Q: What surface of the target does the binder cover?

A: The target is a bacterial stress-response A/B barrel domain-containing protein. The binder, a nanobody, covers a patch of strands, helices and loops that mixes hydrophobic and charged side chains. All structures and binding outcomes here are computed predictions, not measurements.

Q: The target sequence is: MNPFVHAVHFWLQPDVSDERRAALVEALKGLGESPNVASCRVGVPAGTDRPVVDNSYDIQLVCGFNSVEDHDRYQSADDTLHTQFIENFKDTWAKVVIYDSLEA

The starting nanobody, numbered sequentially rather than by an antibody scheme, is: EVQLVESGGGLVQPGGSLRLSCTTSTSLGGFDLVGWYRQAPGKQRELVASIDEYYLEEYADSMKGRFTISRDNARNTVFLEMNNLTTEDTAVYYCNAQRYSYGGYKYEYWGQGTQVTVSS

Predicted starting complex, target first:
């Protein structure tokens, strides 16, 4: 179990093509190759429709980290996989919402 | 030690344009939020524009459409493009950078400022 979870939700720009979206998904999966990331999954809204379920995002990234320090290193300039991802895909999203959590 | 150095200020006529630059002594990618504030004489320092690590931008309402923030991580530089300037834009413009450590502590850094003067 990873004690730090980093859950990121992307809302894409309306003009992002299906091909560009697929490239974004593959790049997000590739973030799991970072030495700082312990686990990584990429998903889409499941479409469950209870009123409390927010299905408005387009893509979800959930990364697990072995420590807060590993997460901070991933977010820093030292993680070139992460920084290159941001540079390559920054034009694809209109909104990002992040929920970071520690195991209780 | 983190240092922020502003440049590009000066005297400009109403309707004119200026481009401000802020160079950081450490990697720009190490900050969670970077931006520009300004302070006119007798007024409180106010946000002008900011850009985060996801390149999401925020502007004060009065700057919308006239000012553009951008960043160049390769040169460790944040830019503010200012267009259609008026005398009300006269102020010292300060670069600001924020980094959060684990544990939630905010580290905030300021430049020494660059004067922008808009006058006939």
């Amino acid at each position: 179990m990873n004690p730090f979870v980093h859950a990121v939700h992307f809302w894409l720009q309306p003009d992002v093509s299906d091909e560009r979206r697929a490239a974004l998904v593959e790049a997000l999966k590739g973030l799991g190759e970072s030495p700082n990331v312990a686990s990584c999954r990429v998903g889409v809204p499941a479409g469950t429709d209870r009123p409390v379920v927010d299905n408005s995002y387009d893509i979800q990234l959930v990364c697990g980290f072995n420590s807060v320090e590993d997460h901070d290193r991933y977010q820093s300039a030292d993680d070139t996989l992460h920084t290159q991802f941001i540079e390559n895909f920054k034009d694809t999203w209109a909104k990002v919402v992040i929920y970071d959590s520690l195991e209780a | 030690e983190v240092q922020l150095v502003e440049s590009g200020g000066g005297l400009v006529q109403p309707g004119g344009s200026l481009r401000l630059s802020c160079t950081t002594s450490t990697s720009l990618g190490g900050f969670d939020l970077v931006g520009w504030y300004r302070q006119a004489p007798g007024k409180q320092r106010e946000l002008v524009a900011s850009i985060d690590e996801y390149y999401l931008e925020e502007y004060a309402d009065s700057m919308k459409g006239r000012f553009t923030i951008s960043r160049d991580n390769a040169r460790n530089t944040v830019f503010l493009e200012m267009n259609n300037l008026t005398t009300e834009d006269t102020a010292v413009y300060y670069c600001n950078a924020q980094r959060y450590s684990y544990g939630g502590y905010k580290y905030e850094y300021w430049g020494q400022g660059t004067q922008v003067t808009v006058s006939s």

Is the Y55W variant, in CDR2, predicted to bind worse?

A: Yes, worse. Y55 rests against the target's I86, E87 and K90 and hydrogen-bonds to E87. Tryptophan is bulkier and lacks the hydroxyl, but the variant has no reliable modelled pose, so the cause is uncertain.

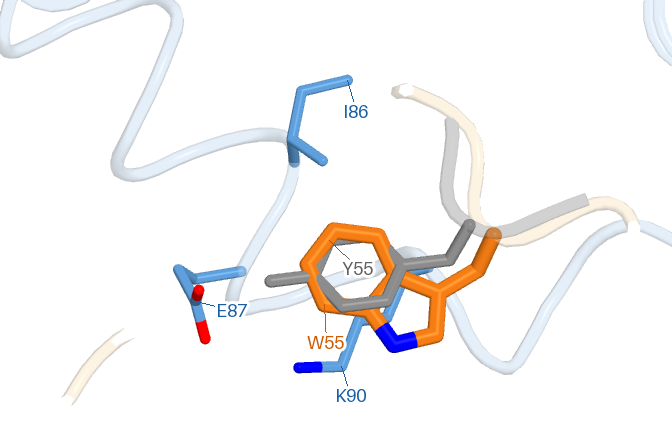
Y55W beside target I86, E87 and K90, with the old side chain gray, the new one orange and target residues blue. Each close-up shows one of several predicted models, with close polar atoms joined by dashes; the text counts only contacts that most of the models share.

Q: How is predicted binding affected by S101F, in CDR3?

A: Positively, and this variant becomes the parent sequence, on which further substitutions are made. Serine has no steady contact and phenylalanine only grazes the target's D72, so the contacts leave the gain largely unexplained.

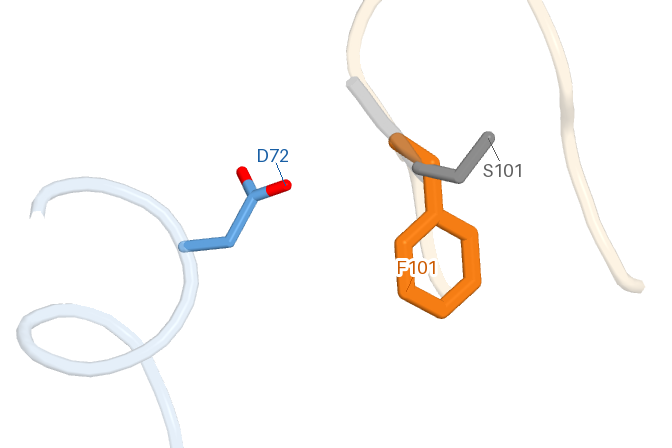
S101F beside target D72.

Q: Is Y54F, in CDR2, predicted to improve on the parent sequence?

A: No, it is roughly equal, so Y54 stays. Either ring nestles against the target's hydrophobic F10, I86, W93, V96 and I98, and the backbone hydrogen bond to W93 persists. The hydroxyl appears dispensable.

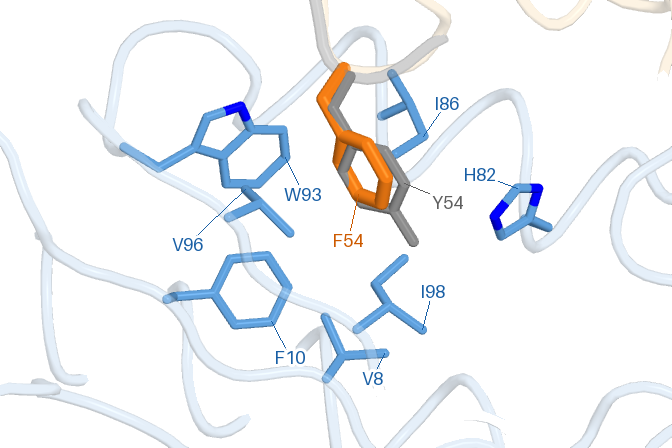
Y54F among target F10, I86, W93, V96 and I98.

Q: Is Y54L/Y102W, spanning CDR2 and CDR3, likely to harm binding?

A: Yes, likely harmful. Leucine retains the target's W93 and V96 but loses F10, I86 and I98. W102 meets the same target residues as the tyrosine, V68 and L102. That suggests an underfilled hydrophobic patch around position 54, though neither substitution is isolated.

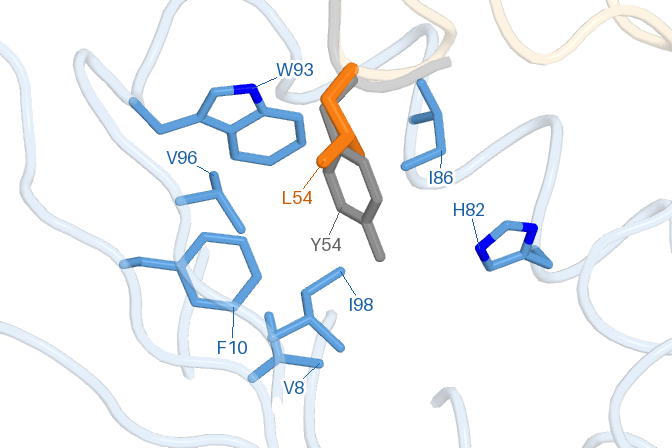
Y54L among target F10, I86, W93, V96 and I98.

Q: Is the Y55D variant expected to bind worse?

A: Yes, far worse, and it cannot be placed on the target with confidence. Aspartate removes the ring and could bring a negative charge near the target's E87, both plausible costs.

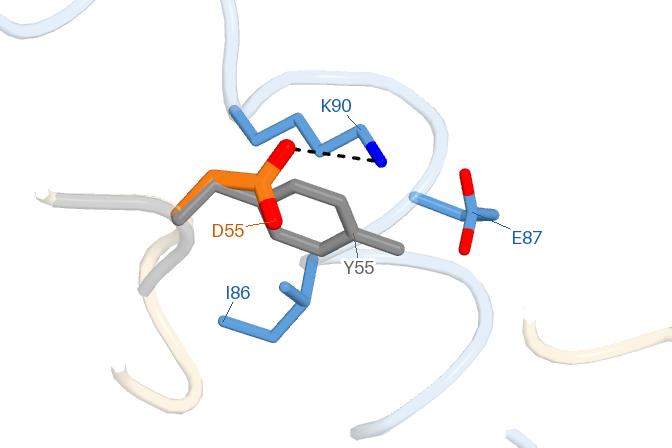
Y55D beside target I86, E87 and K90.

Q: How does Y102N affect predicted binding?

A: Positively, and it joins S101F in the parent sequence. Tyrosine lies against the target's V68 and L102. Asparagine instead meets F4, V68 and D72, hydrogen-bonding to H71, D72 and the backbone of V68, while its own backbone bonds to D72. A small amide that both donates and accepts hydrogen bonds seems to suit this helix. The binder's F101 also settles against D72, though its L56 loses contact with target W93.

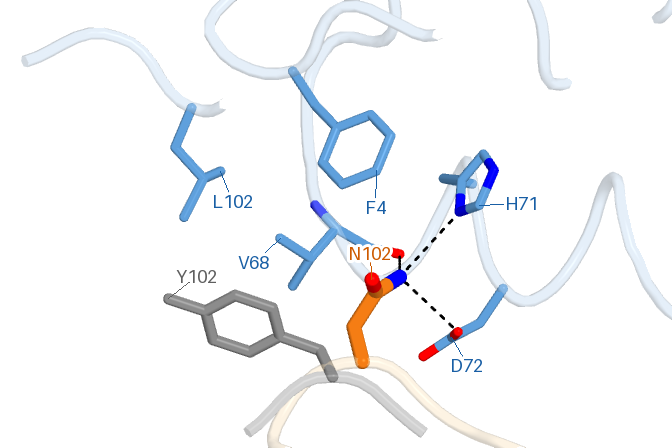
Y102N with target F4, V68, H71, D72 and L102.

Q: Is F101G/N102Y a predicted improvement on that parent sequence?

A: No, a large step backward. Tyrosine gives up asparagine's hydrogen bonds, and glycine loses the contact with target D72. Elsewhere, the binder's R99 loses a hydrogen bond to D72's backbone and its framework N73 stops packing against target E87, although L56 regains W93. Both substitutions may contribute.

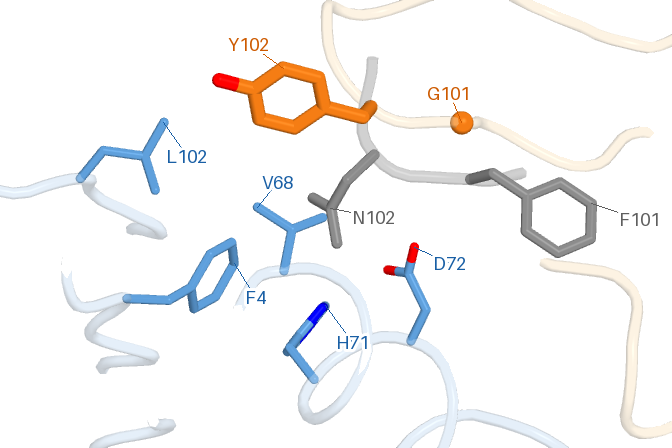
F101G/N102Y with target F4, V68, H71, D72 and L102.

Q: Is F101I/N102D likely to hurt binding?

A: Yes, it probably hurts. Aspartate keeps the hydrogen bond to target H71 and the backbone bond to D72, but it cannot donate as the amide does, and its charge sits close to the equally negative D72. Isoleucine only brushes D72, so repulsion may be just part of the cause.

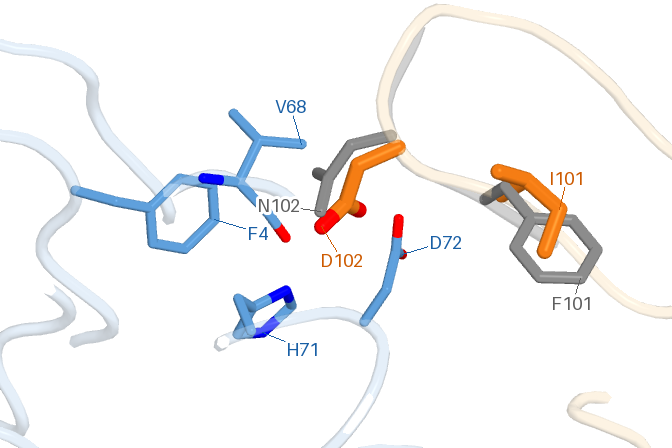
F101I/N102D with target F4, V68, H71 and D72.

Q: Is the E53D variant, in CDR2, predicted to bind worse?

A: Yes, much worse. Either acid only skims the target's Q75 and I86, which explains little. However, the binder's F101 and N102 lose their packing against target D72, as does N73 against E87, so the shorter side chain may unsettle the wider interface.

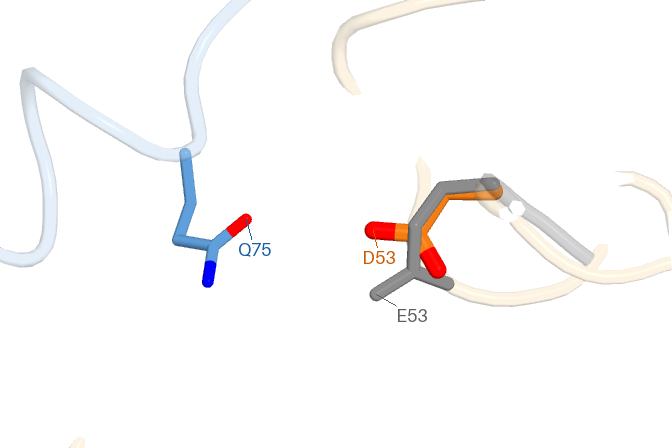
E53D beside target Q75.

Q: How is modelled binding affected by Y54D/F101L?

A: Very negatively, with no dependable pose. Putting a charge where Y54 meets the hydrophobic patch is a likely cost, but the effect of F101L cannot be separated.

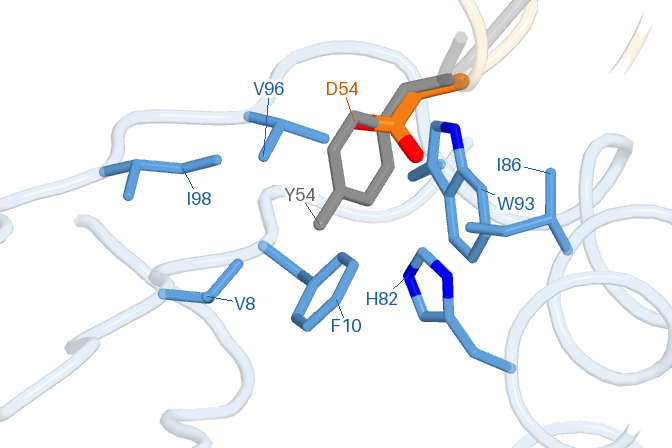
Y54D, laid onto the earlier design's pose, among target F10, I86, W93, V96 and I98.

Q: Is S27A/Y55Q, in CDR1 and CDR2, expected to improve on the parent sequence?

A: No, it is a large step backward, and its placement is uncertain. In the parent sequence, S27 hardly reaches target A77, whereas Y55 both packs and hydrogen-bonds. Losing the tyrosine is the likelier cause, by inference from the other variants at 55.

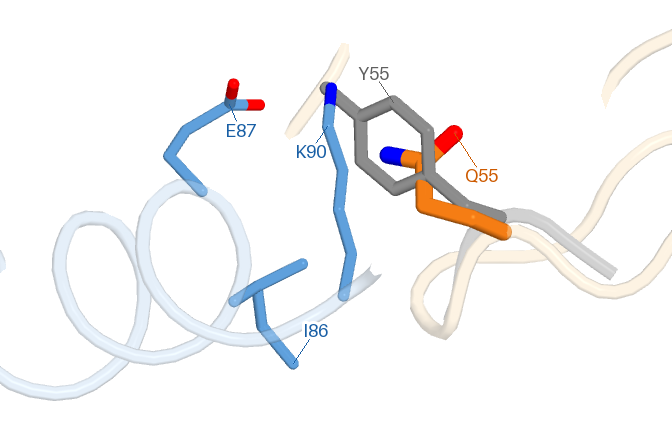
Y55Q beside target I86, E87 and K90.

Q: Is G29A/Y105R, in CDR1 and CDR3, likely to be harmful to binding?

A: No, likely beneficial, and both enter the parent sequence. A29 lightly touches the target's Q75, A77 and T83, much as glycine does. R105 just reaches target D72, where tyrosine has no steady contact, and the binder's L56 regains W93. Alanine might stiffen its loop and arginine might complement D72's charge, but such faint contacts give neither the credit.

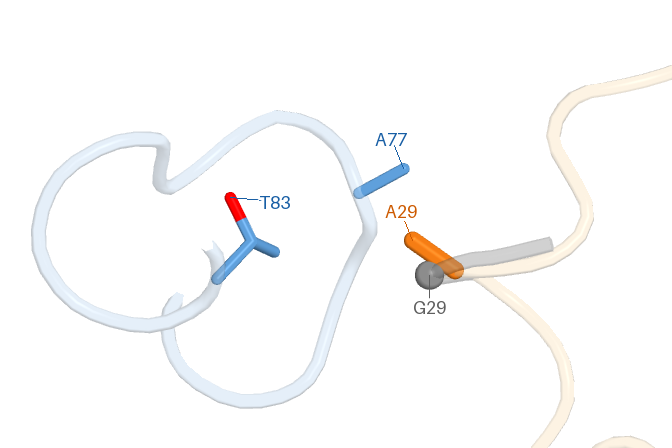
G29A beside target A77 and T83.

Q: Is the L56M variant, in CDR2, predicted to bind worse?

A: No, about equally, and L56 stays. Leucine lies along the target's W93, K95 and V96, and methionine along W93, A94 and K95. Either nonpolar side chain seems to serve.

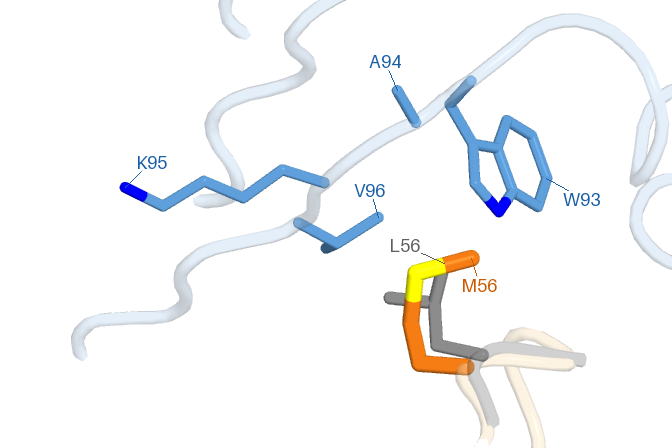
L56M with target W93, A94, K95 and V96.

Q: How is predicted binding affected by G30S/L56R?

A: Very negatively, and no trustworthy pose emerges. Arginine puts a charge where leucine meets nonpolar groups and the target's positive K95. G30, in CDR1, only grazes target A77, but serine could alter the loop's shape, so either substitution may be responsible.

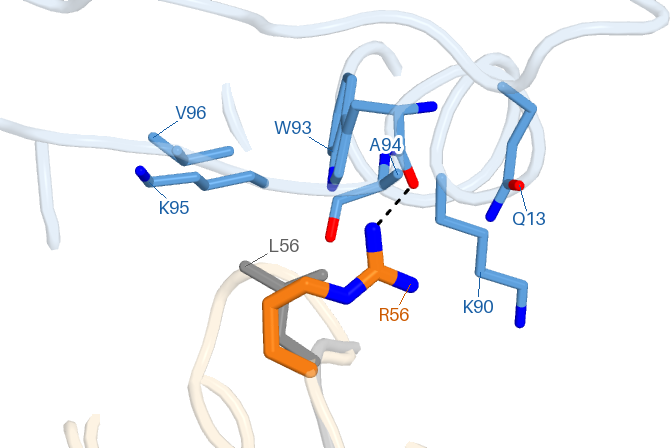
L56R with target K90, W93, A94, K95 and V96.

Q: Is Y55R predicted to be an improvement on the parent sequence?

A: No, a major step backward. Arginine forms a salt bridge with target E87 and still touches K90, but brings like charges together there. Packing against I86 and E87 disappears, as does the binder's L56 contact with W93. The salt bridge apparently cannot make up for these costs.

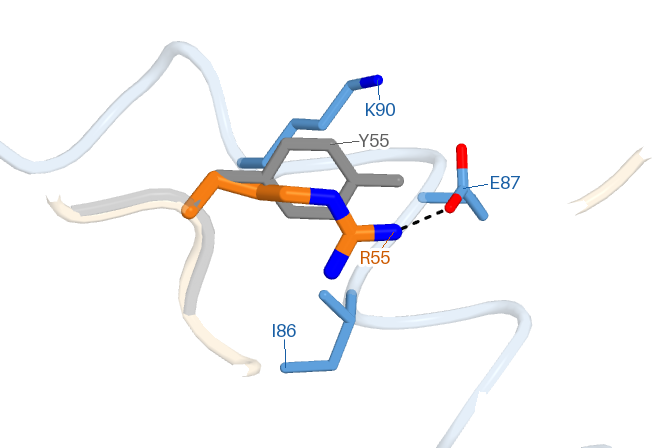
Y55R beside target I86, E87 and K90.

Q: Is E53D/N102Y likely to harm binding?

A: Yes, likely harmful. In this parent sequence E53 hydrogen-bonds to target Q75, which aspartate scarcely reaches. Tyrosine returns to the target's V68 and L102 and, of asparagine's hydrogen bonds, keeps only the one from its backbone to D72. The contacts do not explain why the drop is milder than for E53D alone in the earlier parent sequence.

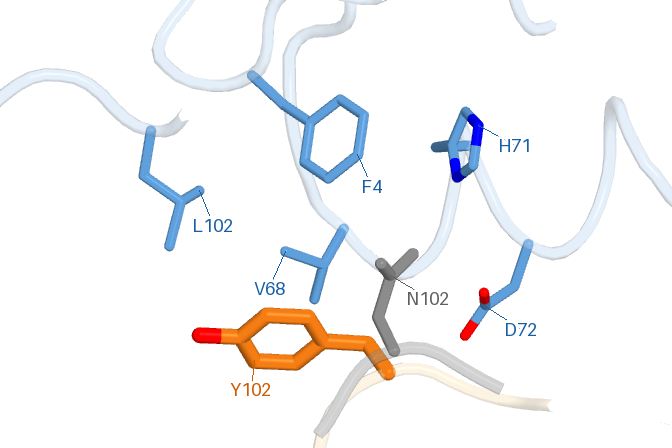
N102Y with target F4, V68, H71, D72 and L102.

Q: Which design comes out best overall?

A: The G29A/S101F/Y102N/Y105R variant, which has a confidently modelled interface and is predicted to bind far better than the start. Its sequence is: EVQLVESGGGLVQPGGSLRLSCTTSTSLAGFDLVGWYRQAPGKQRELVASIDEYYLEEYADSMKGRFTISRDNARNTVFLEMNNLTTEDTAVYYCNAQRYFNGGRKYEYWGQGTQVTVSS

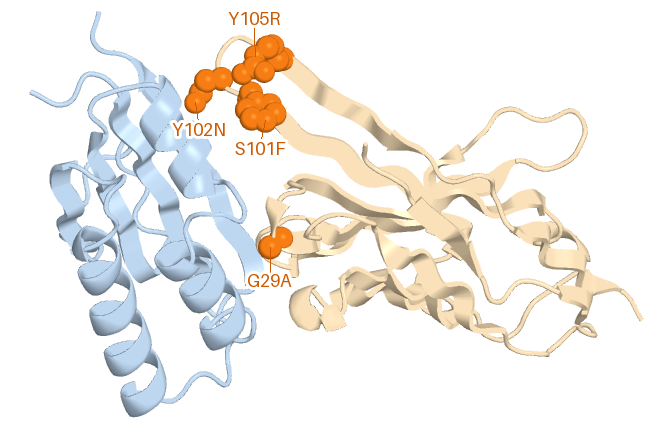
The whole final complex, with the target pale blue, the binder pale orange and side chains that differ from the start as orange spheres.

Q: What does this target want from a binder?

A: The predictions favor an interface carried by CDR2 and position 102. In CDR2, they favor an aromatic ring at 54, tyrosine or phenylalanine, for the target's hydrophobic patch, and tyrosine at 55 against I86, E87 and K90. Leucine or methionine suits 56, and glutamate is preferred to aspartate at 53.

In CDR3, they favor asparagine at 102, a neutral hydrogen-bonding partner for the helix bearing target V68, H71 and D72, with phenylalanine beside it at 101. The binder's A29 and R105 are supported only as a pair.

They disfavor tryptophan, aspartate or arginine at 55 and a return to tyrosine at 102. Less directly, the paired substitutions argue against leucine or aspartate at 54, glutamine at 55, a positive charge at 56 and an acid facing the target's D72.